# A nanobody against Aquirufa cytochrome b5

The binder covers a surface of Aquirufa cytochrome b5 where short helices meet neighbouring loops, mixing hydrophobic side chains with histidines and charged residues.

Target sequence: MKTYTRSQLALRNGQDKPEIWVAFQGLIYDMTESKLWKNGKHYEHWAGQDLTPELADAPHSEKVFEKFIPIGILAV

Starting nanobody: QVQLQESGGGLVQAGGSLKLSCTASGLTDDIYNMGWFRQIARKKREFVASINLFVDDTNYLDSVKGRFIISRDDAKNTLYLQMNSLKPEDTAVYYCAASGDIFYSLREGKYHYWGQGTQVTVSS

Residues are numbered sequentially along each chain, not by an antibody scheme. All structures and outcomes are computed predictions, with no experiment behind them. Each variant is compared with the reference, the best design so far.

## 1. Tyr32 to Trp

When Tyr32 in CDR1 becomes Trp, predicted binding should stay about the same. Either ring rests against target Leu36, so the larger indole appears to add little. Elsewhere, binder Arg107 stops packing against target Asp57. The starting design remains the reference.

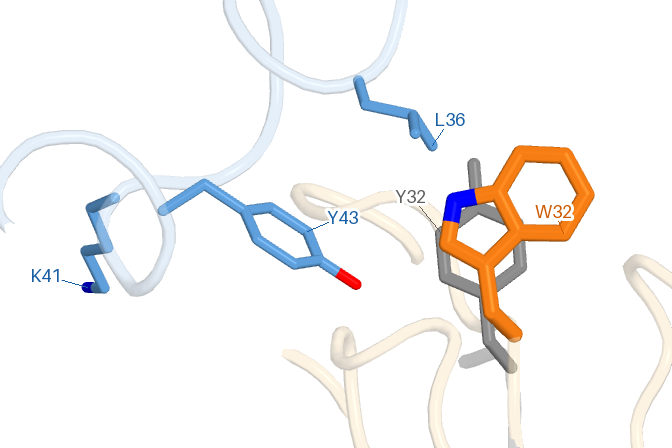
Tyr32 to Trp, with the old side chain gray, the new one orange, and target Leu36, Lys41 and Tyr43 blue. Dashes in these pictures mark polar contacts in a single prediction; only those that persist from model to model count as bonds in the text.

## 2. Phe103 to Thr

Once Phe103 in CDR3 is changed to Thr, the predicted interaction is undermined. The phenyl ring sits among target Trp46, Leu51, Leu55, Ser61, Val64 and Phe65, a largely hydrophobic pocket. With threonine, the binder cannot be placed reliably, probably because a small polar side chain leaves that pocket unfilled. Phe103 stays.

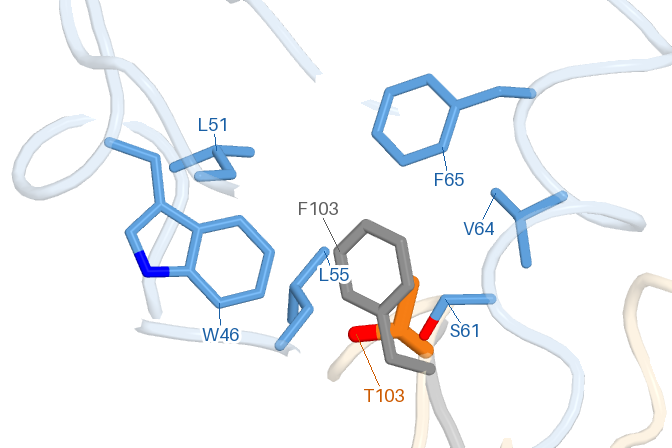
Phe103 to Thr, with target Trp46, Leu51, Leu55, Ser61, Val64 and Phe65.

## 3. Leu106 to Phe

What Leu106 to Phe in CDR3 produces is tighter predicted binding. Leucine lies against target Pro59, whereas phenylalanine only grazes target Asp57, and the binder settles into a different position. Binder Asn52 and Asp57 now reach target His60, binder Phe103 leaves target Trp46 and Leu51, and binder Asp101 comes near the like charge of target Glu44.

The gain may owe more to this repositioning than to the new ring's own contact. The variant becomes the reference.

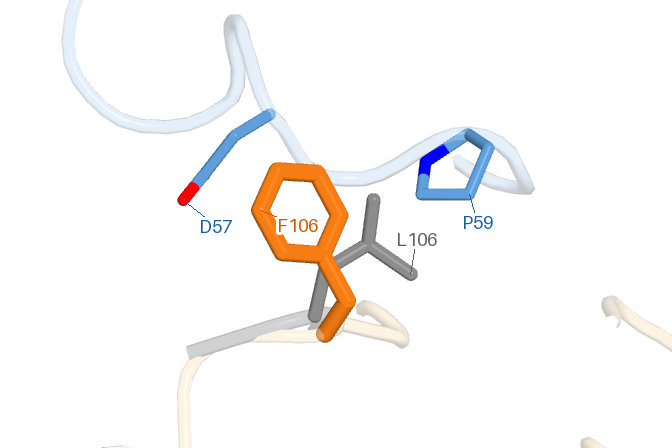
Leu106 to Phe, with target Asp57 and Pro59.

## 4. Ile102 to Val

Ile102 to Val in CDR3 seems to help binding in the model. Both residues touch target Leu36, His42 and Val64 and make a backbone hydrogen bond to His42. The differences lie elsewhere: binder Asp30 gains a salt bridge to target Lys38, and binder Ser105 meets target His60. Trimming a carbon may let the loop seat more comfortably. Val102 is carried forward.

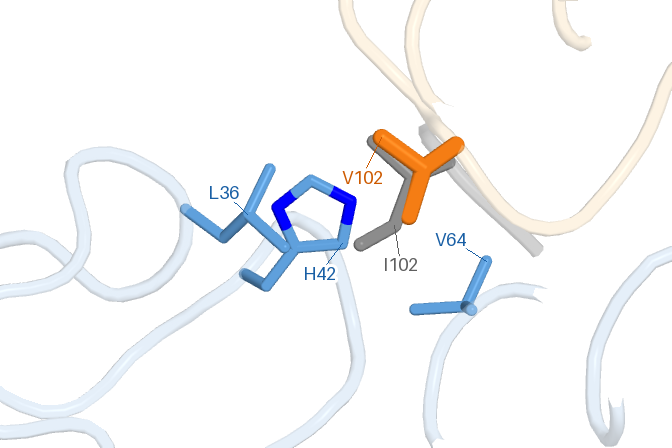
Ile102 to Val, with target Leu36, His42 and Val64.

## 5. Phe103 to Tyr

Phe103 to Tyr on the binder sends predicted binding sharply down against the reference. The phenyl ring is by now surrounded by target Trp37, His42, His45, Leu55, Ser61, Val64 and Phe65, and the tyrosine variant yields no trustworthy complex. The pocket likely lacks room or a hydrogen-bonding partner for the added hydroxyl. Phe103 is kept.

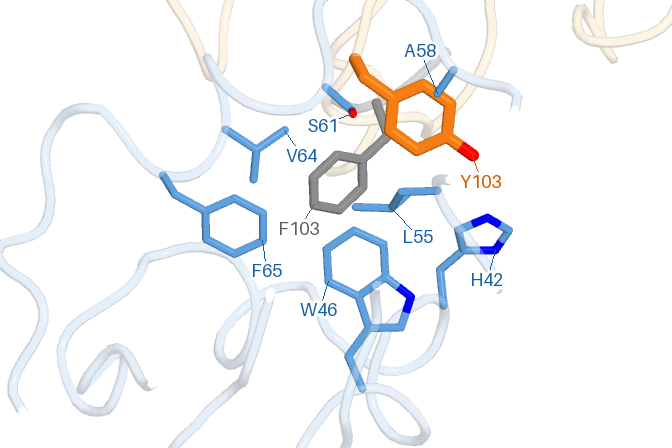
Phe103 to Tyr, with target residues including His42, Leu55, Val64 and Phe65.

## 6. Gly100 to Arg and Lys110 to Glu

According to the prediction, Gly100 to Arg with Lys110 to Glu, both in CDR3, makes the binder better at holding the target. Glycine's backbone hydrogen bond to target Tyr43 gives way to arginine packing against that residue, a good use of a long side chain with a flat tip. Binder Lys110 has a salt bridge to target Glu44, while Glu110 finds no lasting partner.

Binder Asp101 is no longer close to target Glu44 and hydrogen bonds to target His45. Binder Tyr32 meets target His42, and binder His112 hydrogen bonds to target Tyr43. These gains apparently outweigh the losses, which include binder Ser105's contact with target His60 and binder Arg107's salt bridge to target Asp57. Both mutations enter the reference, though this variant cannot divide the credit.

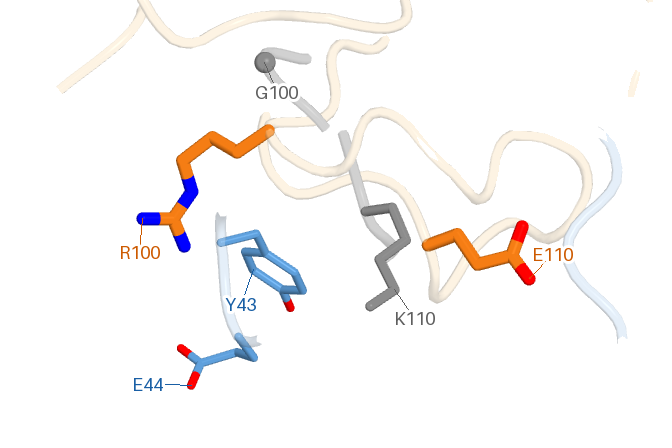
Gly100 to Arg and Lys110 to Glu, with target Tyr43 and Glu44.

## 7. Arg100 to Lys and Val102 to Leu

When Arg100 to Lys and Val102 to Leu are applied in CDR3, binding is expected to weaken greatly. Lysine keeps the charge but loses arginine's hold on target Tyr43. Leucine still touches target Leu36 and Val64, but gives up both the packing and the backbone hydrogen bond with target His42.

Binder Tyr104 gains target Leu55, while the links from binder Asp30 to target Lys38 and binder His112 to target Tyr43 disappear. Either mutation could be responsible, and neither is kept.

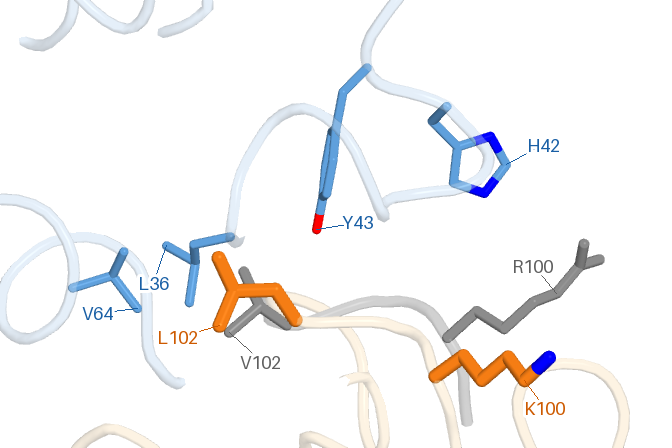
Arg100 to Lys and Val102 to Leu, with target Leu36, His42, Tyr43 and Val64.

## 8. Phe106 to Leu

Once Phe106 is returned to Leu, the modelled interaction is strengthened. In this background both side chains lie against target Pro59, and binder Tyr104 gains contact with target Leu55. The result reverses variant 3, and the contacts at position 106 do not explain why. CDR3 has since changed, so the preference may depend on its surroundings. Leu106 joins the reference.

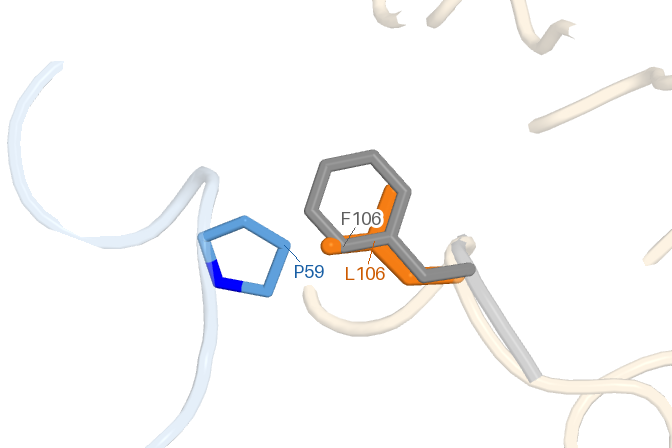
Phe106 to Leu, with target Pro59.

## 9. Phe54 to Trp

What Phe54 to Trp in CDR2 produces is much weaker predicted binding. Phenylalanine nestles among target Leu36, Val64, Lys67 and Phe68. Tryptophan retains only Lys67, through packing and a backbone hydrogen bond. The indole seems too bulky for this hydrophobic site, and Phe54 stays.

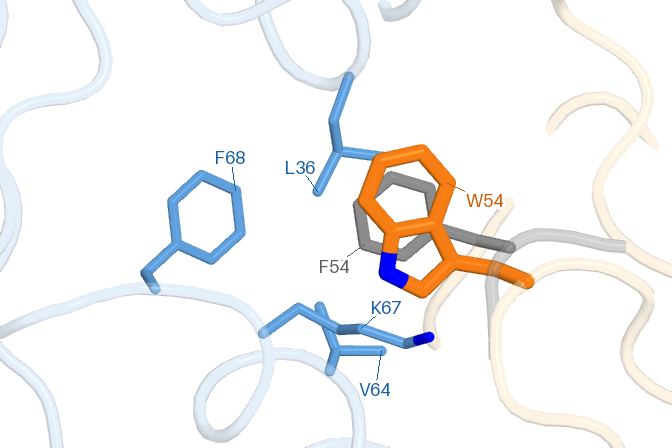
Phe54 to Trp, with target Leu36, Val64, Lys67 and Phe68.

## 10. Arg100 to Gly

Returning Arg100 to Gly seems to hurt computed binding badly. Its packing on target Tyr43 vanishes. Target His42 also loses its contact with binder Tyr32 and its hydrogen bond with the binder's Val102 backbone, and target His45 loses its bond to binder Asp101. New contacts from binder Asp30 to target Asn39 and binder Phe103 to target Trp46 do not compensate.

Because Glu110 is still present, this variant isolates the value of Arg100, which may steady the neighbouring loop as well as cover target Tyr43. The reference is unchanged.

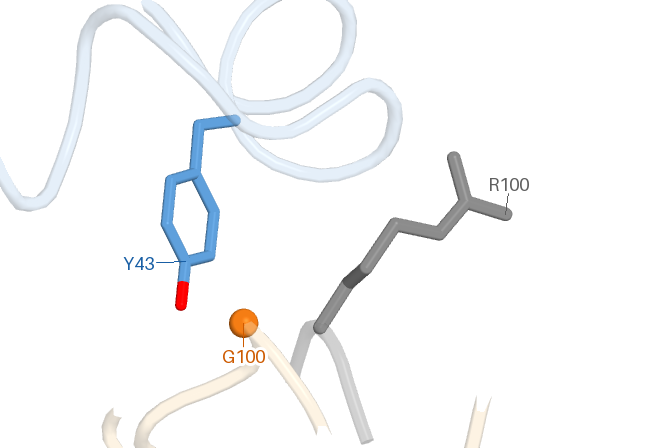
Arg100 to Gly, with target Tyr43.

## 11. Asp30 to Glu and Tyr32 to Lys

Asp30 to Glu and Tyr32 to Lys in CDR1 leave predicted binding far below the reference. Neither acid at position 30 has a stable target contact here. Lys32 keeps tyrosine's contact with target Leu36 but misses His42. Binder Arg100 also leaves target Tyr43, although binder Arg107 regains its salt bridge to target Asp57. Loss of the aromatic ring is a plausible cause, but the pair does not isolate it. Both mutations are dropped.

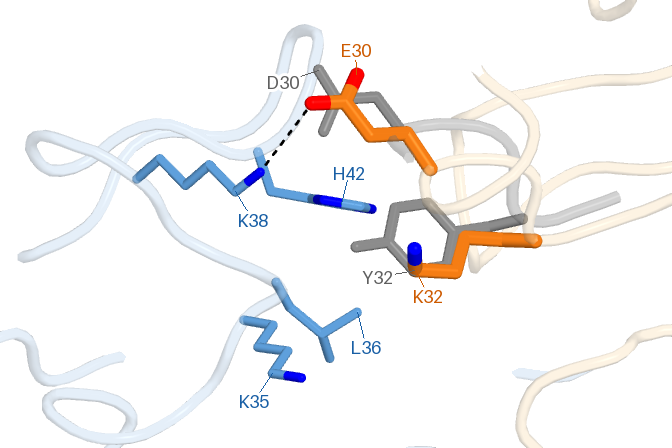
Asp30 to Glu and Tyr32 to Lys, with target Lys35, Leu36, Lys38 and His42.

## 12. Asp101 to Gly

According to the prediction, Asp101 to Gly in CDR3 makes the binder much worse at holding the target. Aspartate lies against target Tyr43 and hydrogen bonds to target His45, whereas glycine merely brushes target Gly40.

Binder Tyr104 trades target Leu55 and a hydrogen bond to the target's Glu54 backbone for target His60. Binder Tyr32 loses target His42, and binder Arg107 pairs with target Asp57. Glycine probably loosens the loop as well as removing a polar anchor. Asp101 stays.

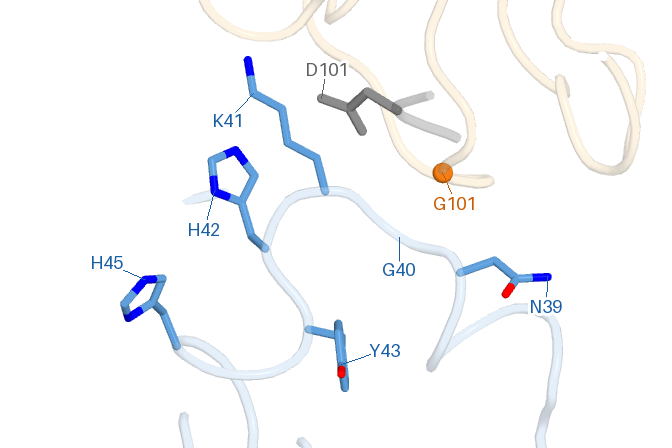
Asp101 to Gly, with target residues including Gly40, Tyr43 and His45.

## 13. Asn52 to Arg

When Asn52 in CDR2 becomes Arg, modelled binding should weaken greatly. Asparagine sits against target His60, while arginine forms a salt bridge with target Glu54 in a shifted complex. Binder Val55 loses target Val64, binder Phe103 loses target Ser61, and binder Ser105 loses its hydrogen bond to target His60. The new charge pair apparently cannot repay the disturbed fit. Asn52 is retained.

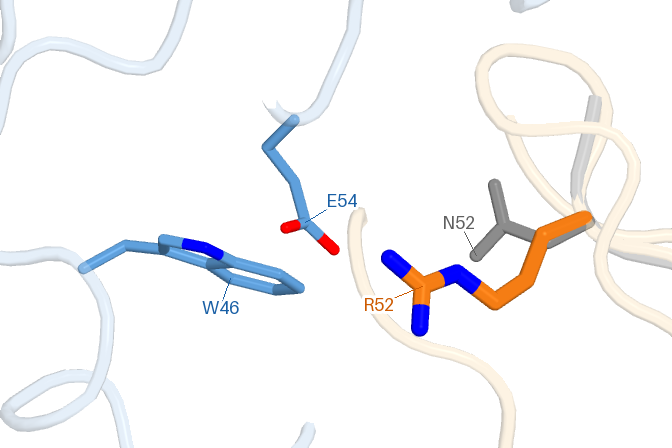
Asn52 to Arg, with the old binder laid onto the new pose and target Trp46 and Glu54 drawn.

## 14. Asp57 to Tyr and Asp101 to His

Once binder Asp57 in CDR2 becomes Tyr and Asp101 in CDR3 becomes His, the predicted interaction is severely undermined. In the reference, binder Asp57 touches target His60 and Lys63, with a hydrogen bond to the former and a salt bridge to the latter. Binder Asp101 engages target Tyr43 and His45.

The variant has no dependable pose. Replacing small acids with rings plausibly disrupts these polar pairings, but the separate effects are unknown. Neither mutation is kept.

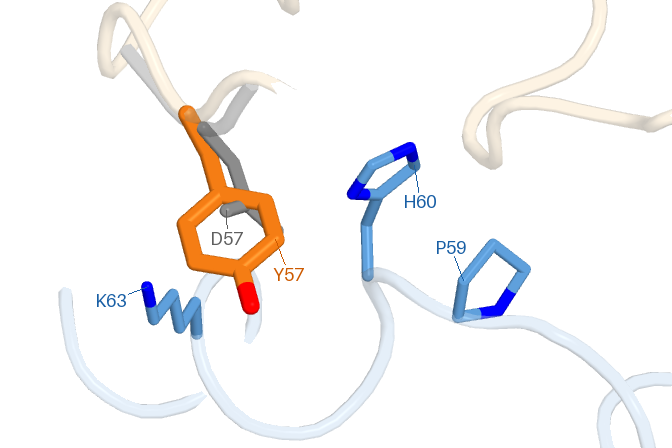
Asp57 to Tyr, laid onto the earlier design's pose, with target Pro59, His60 and Lys63.

## 15. Asn52 to His

What Asn52 to His in CDR2 produces is far weaker predicted binding. Histidine touches target His60 just as asparagine does, so the local contact does not explain the drop. Farther away, binder Arg100 and Asp101 lose target Tyr43, which binder Val102 picks up. Binder Tyr32 loses target His42, and binder Asp30 gains target Asn39. As with arginine, a larger residue here may disturb how the other loops sit. Asn52 stays.

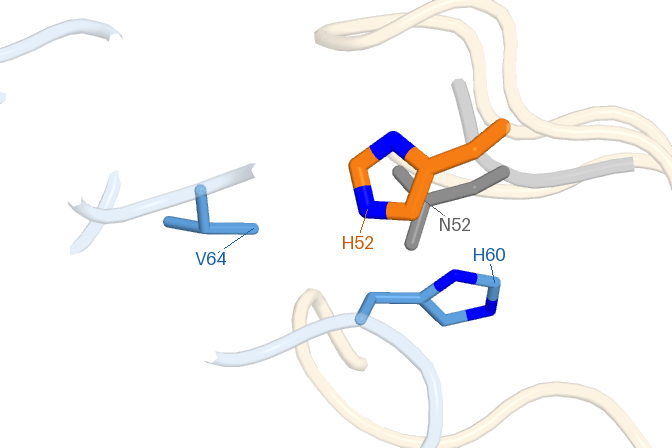
Asn52 to His, with target His60 and Val64.

## 16. Val55 to Phe

Val55 to Phe in CDR2 seems to hurt binding severely in the model. Valine fits against target Lys63, Val64 and Lys67, where the lysines' hydrocarbon stems can offer a nonpolar surface. With phenylalanine, no convincing placement emerges, which suggests too little room for a ring. Val55 is kept.

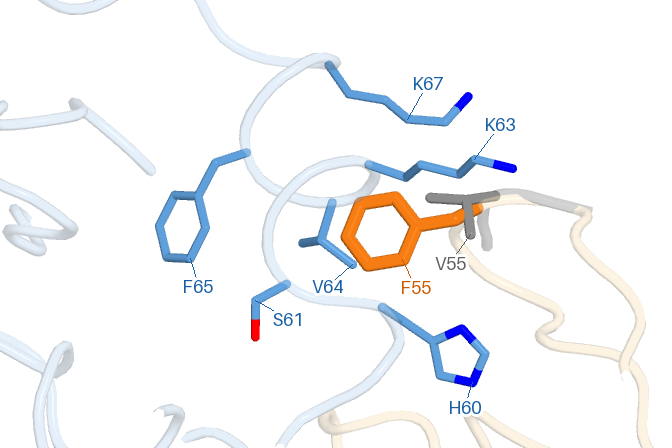
Val55 to Phe, laid onto the earlier design's pose, with target residues including Lys63, Val64 and Lys67.

## The final design and what the target favors

The best design is variant 8, which differs from the start by Gly100 to Arg, Ile102 to Val and Lys110 to Glu. Its interface is modelled with confidence, and its predicted binding is far better than the starting nanobody's.

Final sequence: QVQLQESGGGLVQAGGSLKLSCTASGLTDDIYNMGWFRQIARKKREFVASINLFVDDTNYLDSVKGRFIISRDDAKNTLYLQMNSLKPEDTAVYYCAASRDVFYSLREGEYHYWGQGTQVTVSS

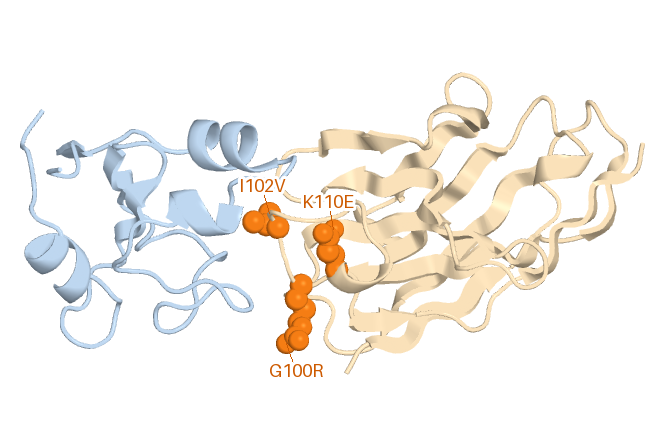
The final complex, with the target pale blue, the binder pale orange and side chains that differ from the start as orange spheres.

The predictions favor a closely fitted hydrophobic centre around target Val64. Binder Phe103 fills the pocket by target Leu55 and Phe65, where neither threonine nor tyrosine serves. Binder Phe54 reaches target Leu36 and Phe68, and compact valines suit binder positions 55 and 102.

On the target's His42, Tyr43 and His45 loop, they favor binder Arg100 for packing, Asp101 for hydrogen bonding, and probably an aromatic residue at binder position 32. Near target His60 and Lys63, they favor small polar side chains, as in binder Asn52 and Asp57, although the latter is changed only as part of a pair. Leucine is preferred at binder position 106 in the final background, and the contribution of Glu110 is unresolved.

The models argue against added bulk at binder positions 52, 54 and 55, against glycine at 100 or 101, and against gaining a salt bridge at the expense of the central packing.